The target was bacterial peptidyl-tRNA hydrolase.

Target sequence: MKQVIVIRRDLKMRRGKEIAQGAHASMAALLQGATFEADGSVRVAVDPEARAWLQGAFTKIAVKVNSEEELLAVRDRAVAAGIPHALIQDAGRTEFHGVPTYTALAVGPASTERIDPVTGDLSLY

Starting nanobody, numbered sequentially: QVQLQESGGGLVQAGGSLRLSCAASGSIIFRADMGWYRQAPGKQREFVAISEVGNTQYAGSVKGRFTISRDNAKNTVYLQMNSLEPEDTAVYYCNVEFFGISYWGQGTQVTVSA

All structures and binding changes described here were computed predictions, and none was measured.

The first candidate carried G to K at position 100, in CDR3, and was predicted to outperform the starting design. G100 had offered only a backbone hydrogen bond to target Q89. K100 kept that bond and added packing against target H24 and I88. The added surface probably outweighed both the placement of a positive charge near target R93 and the loss of contacts elsewhere, between binder F47 and target G98 and in the salt bridge from binder E97 to R93. This candidate became the current lead.

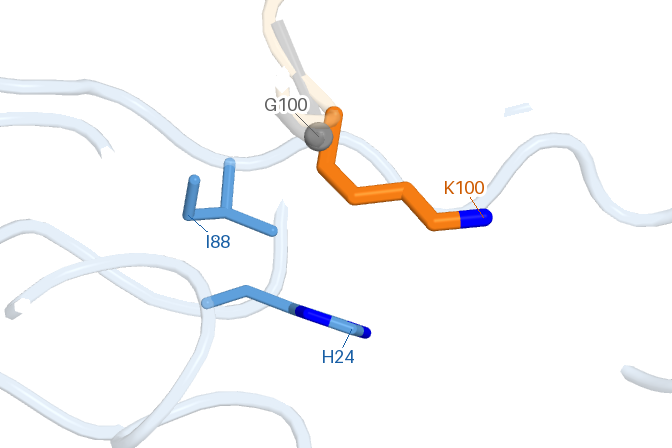
G to K at position 100 near target H24 and I88, with the old side chain gray, the new one orange and target residues blue. The close-ups each come from a single predicted structure, whose polar contacts are dashed; the text follows the consensus of the predictions, so the two can differ.

Next came I to F at position 29, F to M at 98, F to S at 99 and S to Y at 102. Predicted affinity worsened sharply, and no reliable pose emerged. In the lead, binder I29 and F98 only grazed the target, whereas F99 lay against target A28, L31 and Q32, and S102 hydrogen-bonded to target Q89. The latter mutations were the likelier culprits, though none was isolated here.

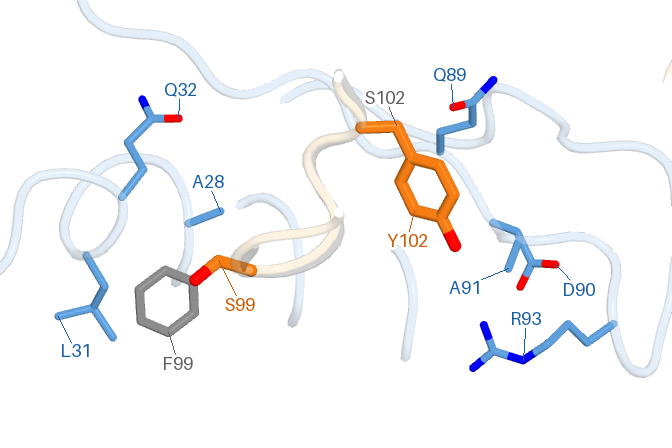
F to S at position 99 and S to Y at 102, with target A28, L31, Q32 and Q89.

With S to Y at position 102 alone, modelled binding dropped. The tyrosine packed against target Q89 and A91 but lacked the serine's hydrogen bond to Q89, and binder Q57 lost its hydrogen bond to target R93. Extra bulk appeared to be a poor substitute for a small, well-placed hydroxyl.

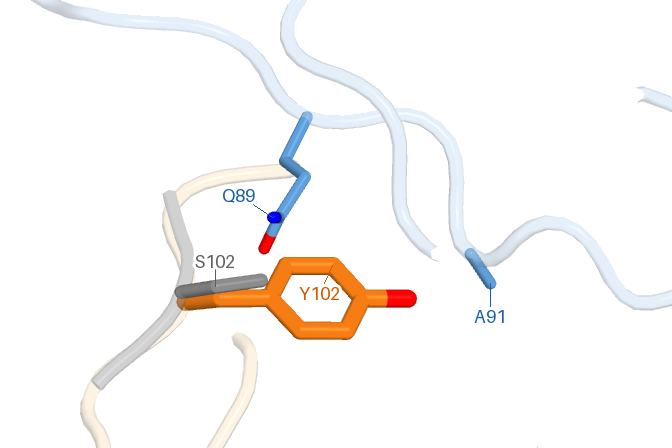
S to Y at position 102, beside target Q89 and A91.

The candidate bearing F to N at position 99 and S to D at 102 was expected to engage the target far less tightly than the current lead. It had no dependable pose. Asparagine would be a poor match for the largely nonpolar helix surface under binder F99, and aspartate would put a charge where serine had bonded to target Q89, so either could have contributed.

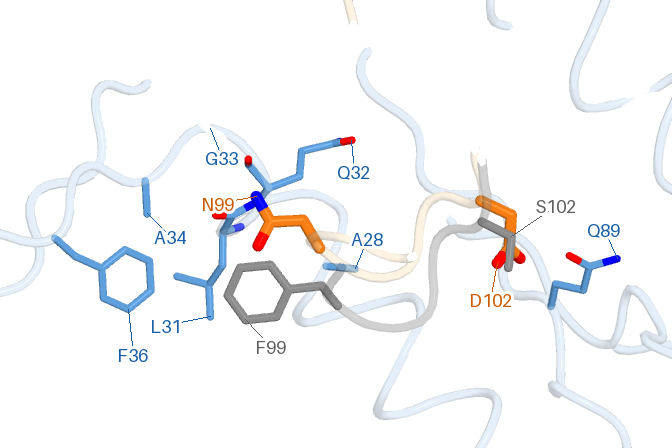
F to N at position 99 and S to D at 102, laid onto the earlier design's pose near target A28, L31, Q32 and Q89.

A candidate combining F to Y at position 30, F to T at 98, F to M at 99 and I to L at 101 was predicted to underperform the lead. Binder Y30 and T98 made no lasting contact, and L101 met target A28, Q32 and A86 just as isoleucine had. M99 touched target L31 and F36 but left A28 and Q32, suggesting that a flexible chain covered the helix less well than a ring.

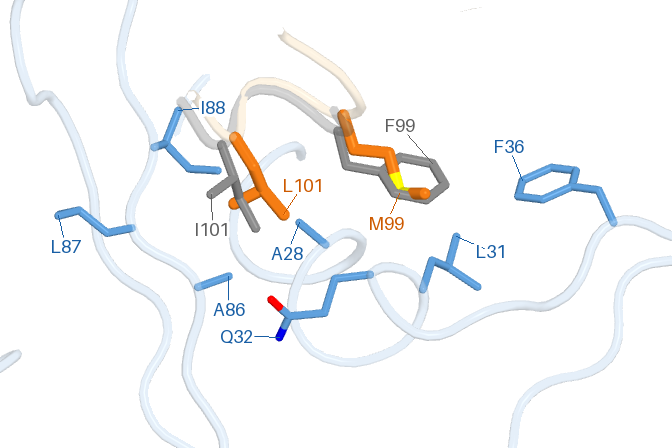
F to M at position 99 and I to L at 101, among target A28, L31, Q32, F36 and A86.

The next mutations, both in CDR1, were I to T at position 29 and F to V at 30. Predicted affinity was about the same. Binder I29 had only brushed target Q32, A34 and F36, and T29 made no stable contact, nor did either residue at position 30. This edge of the interface seemed to contribute little, and the lead was retained.

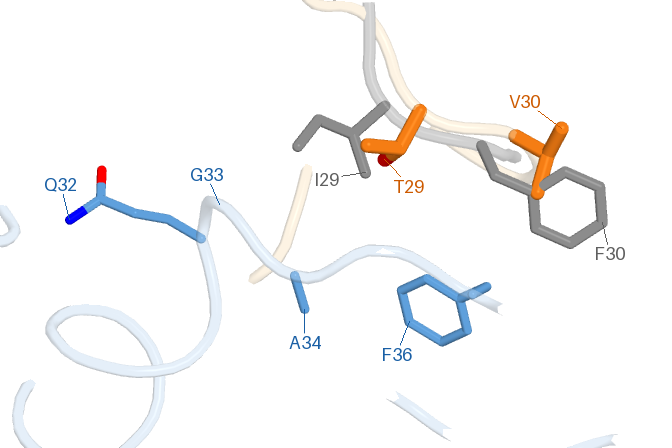
I to T at position 29 and F to V at 30, near target Q32, A34 and F36.

Given I to V at position 29, E to S at 97, I to F at 101 and S to H at 102, computed binding fell. Binder V29 and S97 gave up only faint contacts. F101 kept the isoleucine's partners, while H102 bonded to the backbone of target Q89 and packed against Q89 and A91. Although binder F47 regained target G98, F99 lost target A28 and Q32, and W104 lost its hydrogen bond to Q89. The larger side chains may have unseated their neighbors.

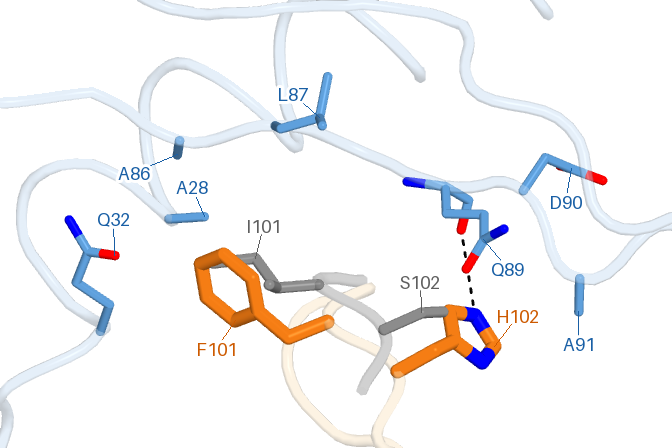
I to F at position 101 and S to H at 102, with target A28, Q32, A86, Q89 and A91.

The candidate with R to H at position 31 and E to Q at 97 was predicted to engage the target more tightly than the lead. Neither residue at position 31 made steady contact. In CDR3, E97 had scarcely reached the target, but Q97 hydrogen-bonded to the backbone of target Q89, plausibly because an amide can donate a hydrogen bond where a carboxylate cannot. Binder I29 also settled against target F36, and F47 against target G98. The mutations were not tested separately, and both entered the new lead.

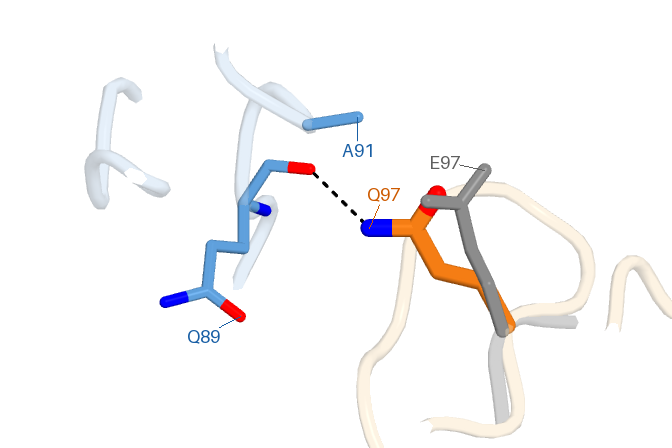
E to Q at position 97, beside target Q89 and A91.

Pairing E to Q at position 52 with S to Y at 102 gave a candidate modelled as far weaker than the current lead. The CDR2 salt bridge from E52 to target R93 vanished, along with the packing of binder I50 on R93 and the hold of F47 on target G98. Binder Y102 bonded to the backbone of target A91 instead of to Q89. Tyrosine alone had cost less in an earlier lead, which suggested that removing the charge added to the damage.

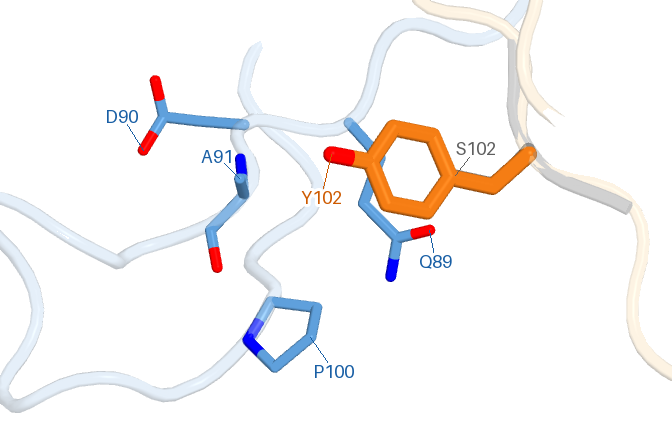
S to Y at position 102, near target Q89, A91 and P100.

Another candidate carried I to V at position 29, F to I at 98, K to Y at 100 and S to G at 102. Its predicted affinity worsened. Binder Y100 preserved the lysine's packing and backbone bond without its positive charge, but V29 lost target F36 and I98 made no stable contact. G102 hardly touched target Q89, and binder Q97 also lost its bond there. A looser grip on Q89 was a plausible cause.

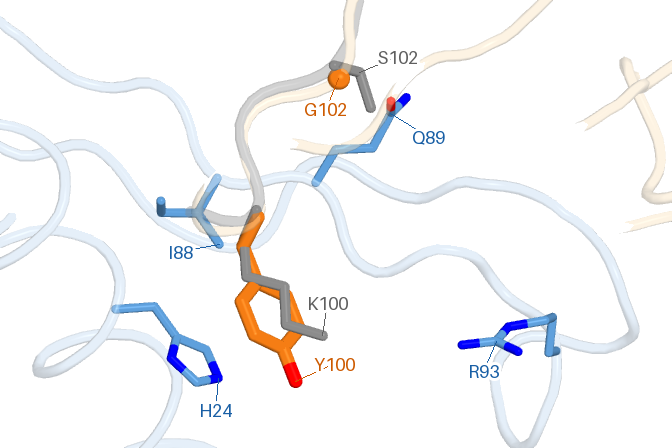
K to Y at position 100 and S to G at 102, with target H24, I88, Q89 and R93.

Modelled binding declined with I to T at position 29 and S to A at 102. Binder A102 still packed against target Q89 but had no hydroxyl to bond with it. Binder Q97 lost its bond to Q89 too, while T29 and F47 lacked the lead's packing on target F36 and G98, respectively. Since T29 had been tolerated in an earlier lead, the missing hydroxyl seemed the likelier explanation.

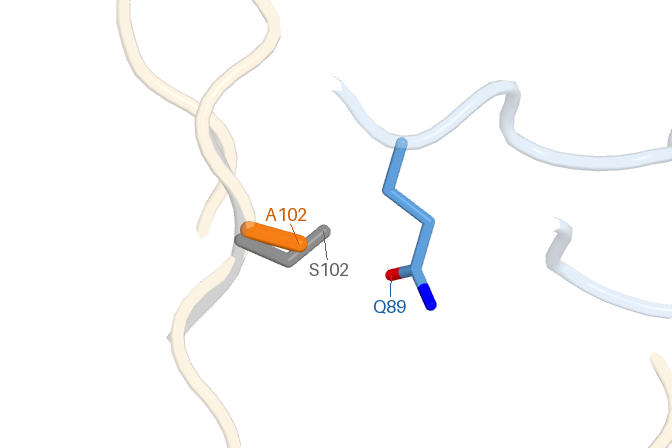
S to A at position 102, beside target Q89.

The candidate bearing I to N at position 28, I to W at 50, N to G at 55 and Q to E at 57 was expected to bind more tightly than the lead. Positions 28 and 55 had no steady contact before or after. In CDR2, W50 extended the packing on target R93 to include A91, and E57 turned a hydrogen bond with R93 into a salt bridge. Binder K100 no longer sat close to R93, while I29 left target F36. An aromatic face and an added negative charge both suit arginine, though no mutation could be credited individually. All four were carried into the new lead.

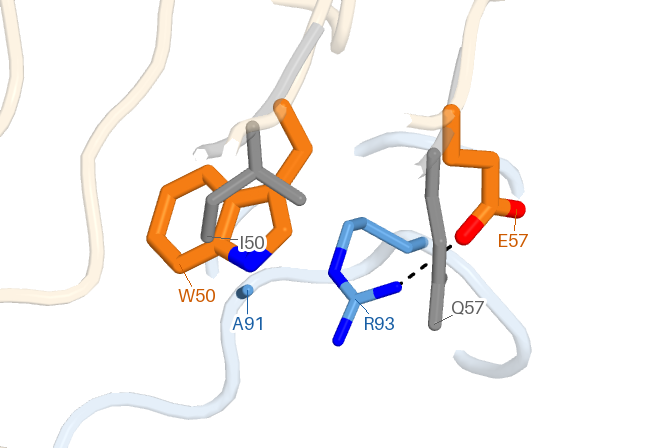
I to W at position 50 and Q to E at 57, with target A91 and R93.

With F to Y at position 99 and S to T at 102, the binder was predicted to fall far short of the current lead. Binder Y99 kept target A28, L31 and Q32 but lost F36, and T102 retained the serine's hydrogen bond and packing with target Q89. Such modest contact changes did not explain so large a drop.

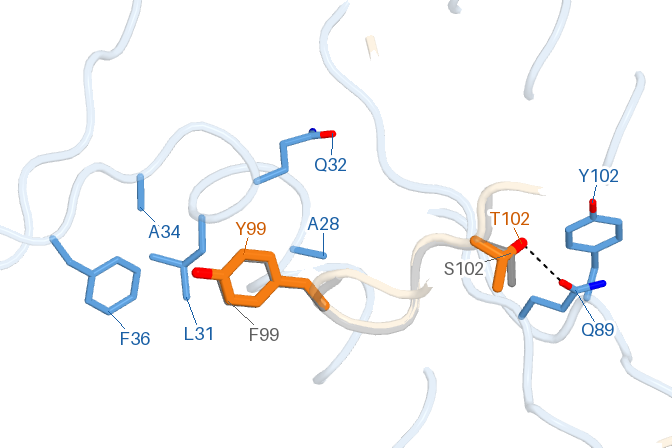
F to Y at position 99 and S to T at 102, near target A28, L31, Q32, F36 and Q89.

Then came E to D at position 52, F to W at 99, I to V at 101 and S to R at 102. Computed affinity was much worse, with no trustworthy pose. Even conservative changes could have mattered: aspartate has less reach toward target R93, and valine offers less surface to target A28, Q32 and A86. Tryptophan and arginine also added considerable bulk to CDR3, so the cause remained unresolved.

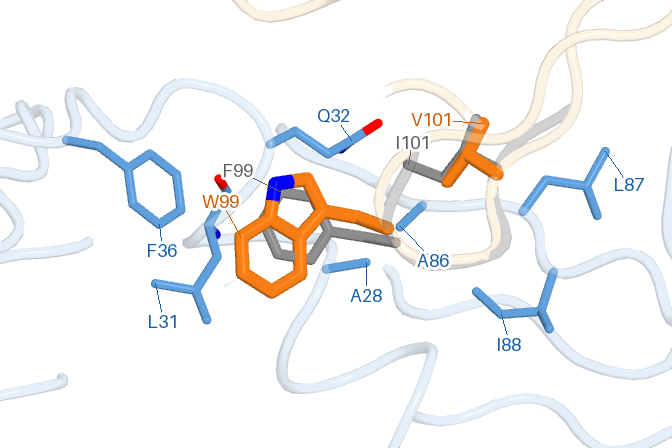
F to W at position 99 and I to V at 101, among target A28, L31, Q32, F36 and A86.

Given E to K at position 52, N to S at 95, F to S at 99 and I to W at 101, predicted binding dropped steeply. The complex could not be placed with confidence. Binder N95 had been only marginally in contact, but the other mutations reversed the charge facing target R93 and reshaped the side chains covering the target helix, probably disturbing both regions.

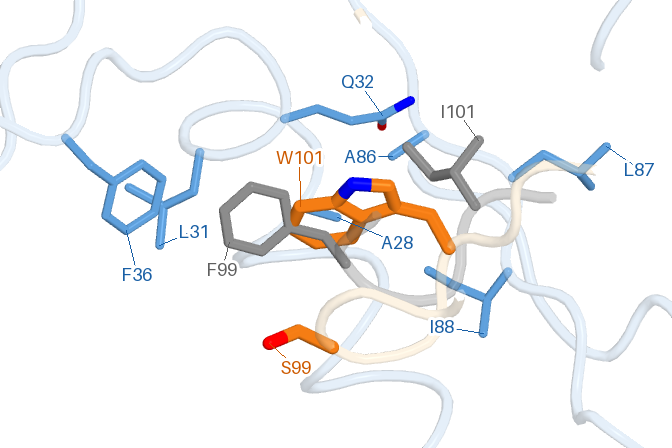
I to W at position 101 and F to S at 99, with target A28, L31, Q32, F36 and A86.

The candidate carrying E to R at position 52, F to G at 99, I to V at 101 and S to R at 102 was predicted to engage the target far more weakly than the lead. Again the pose was uncertain. Binder R52 would be expected to repel target R93, G99 had no side chain to pack, and R102 was much larger than the serine that had bonded to target Q89.

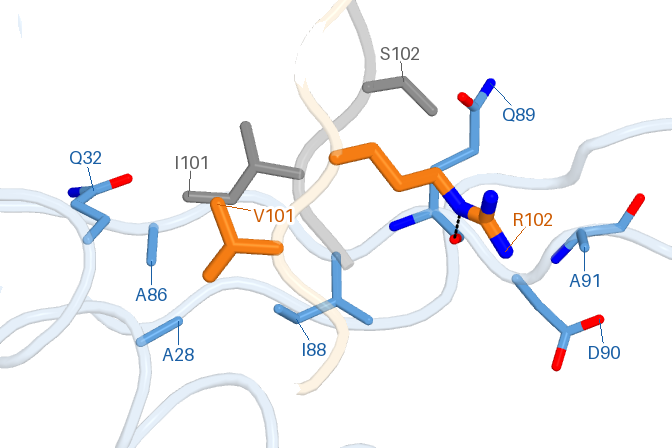
I to V at position 101 and S to R at 102, near target A28, Q32, A86 and Q89.

Assessed alone, F to Y at position 99 was predicted to perform about like the current lead, which was kept. The ring still covered target A28, L31 and Q32, and losing F36 apparently cost little. The earlier steep drop with Y99 and T102 therefore pointed to the threonine, alone or in combination, perhaps because its branched side chain fitted poorly.

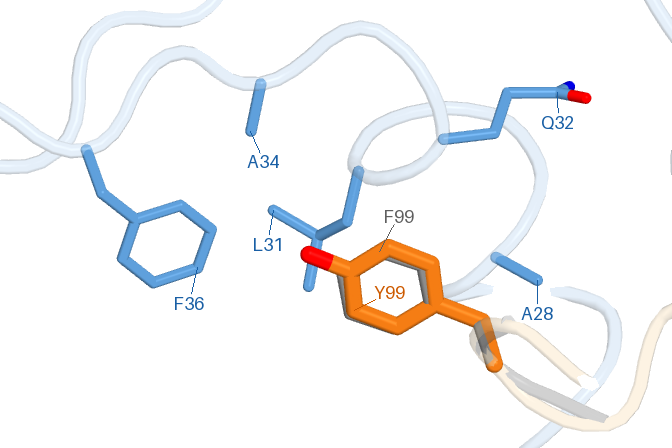
F to Y at position 99, beside target A28, L31, Q32 and F36.

A further candidate combined E to D at position 57, F to K at 99, K to E at 100 and S to N at 102. Predicted affinity worsened greatly, and no credible pose was found. Lysine in place of the ring on the target helix was an obvious suspect, but the mutations also altered the binder residues that met target R93, H24, I88 and Q89.

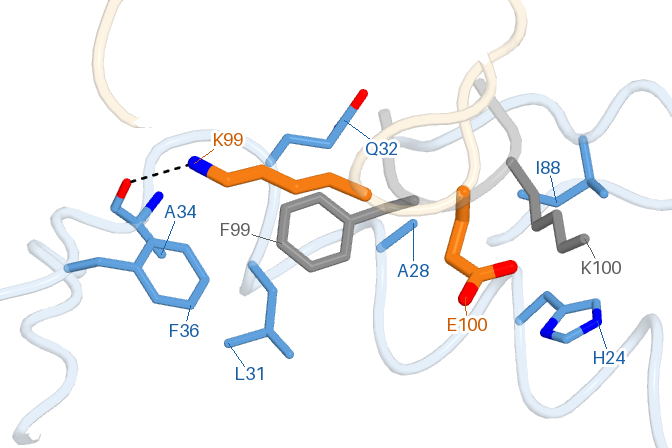
F to K at position 99 and K to E at 100, with target H24, A28, L31, Q32, F36 and I88.

The best design overall carried N28, H31, W50, G55, E57, Q97 and K100. It was predicted to bind far better than the starting nanobody, with a confidently modelled interface.

Final sequence: QVQLQESGGGLVQAGGSLRLSCAASGSNIFHADMGWYRQAPGKQREFVAWSEVGGTEYAGSVKGRFTISRDNAKNTVYLQMNSLEPEDTAVYYCNVQFFKISYWGQGTQVTVSA

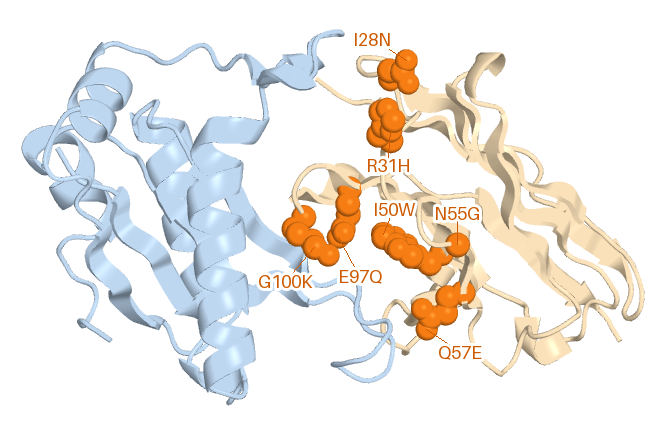
The final complex, with the target pale blue, the binder pale orange and side chains that differ from the start shown as orange spheres.

The predictions favored a binder that covered a helix, a strand and a loop of this target together. On the helix around target A28, L31 and Q32, they favored F or Y at binder position 99, with I101 alongside. Along the strand, they favored a long side chain such as K100 against target I88 and nearby H24, and hydrogen bonds to target Q89 from the backbone of position 100 and from Q97, S102 and W104. At the loop, they favored surrounding target R93 with acidic E52 and E57 and aromatic F47 and W50, while framework Y37, Q44 and F47 held target A91 and the stretch from G98 to P100.

The tested CDR1 positions appeared to carry little of the interface. The changes to avoid were small or charged residues at binder position 99, loss or reversal of the negative charge at 52, and replacement of S102, although much of this evidence came from combined mutations. Every candidate that gave up S102 was predicted to bind less well.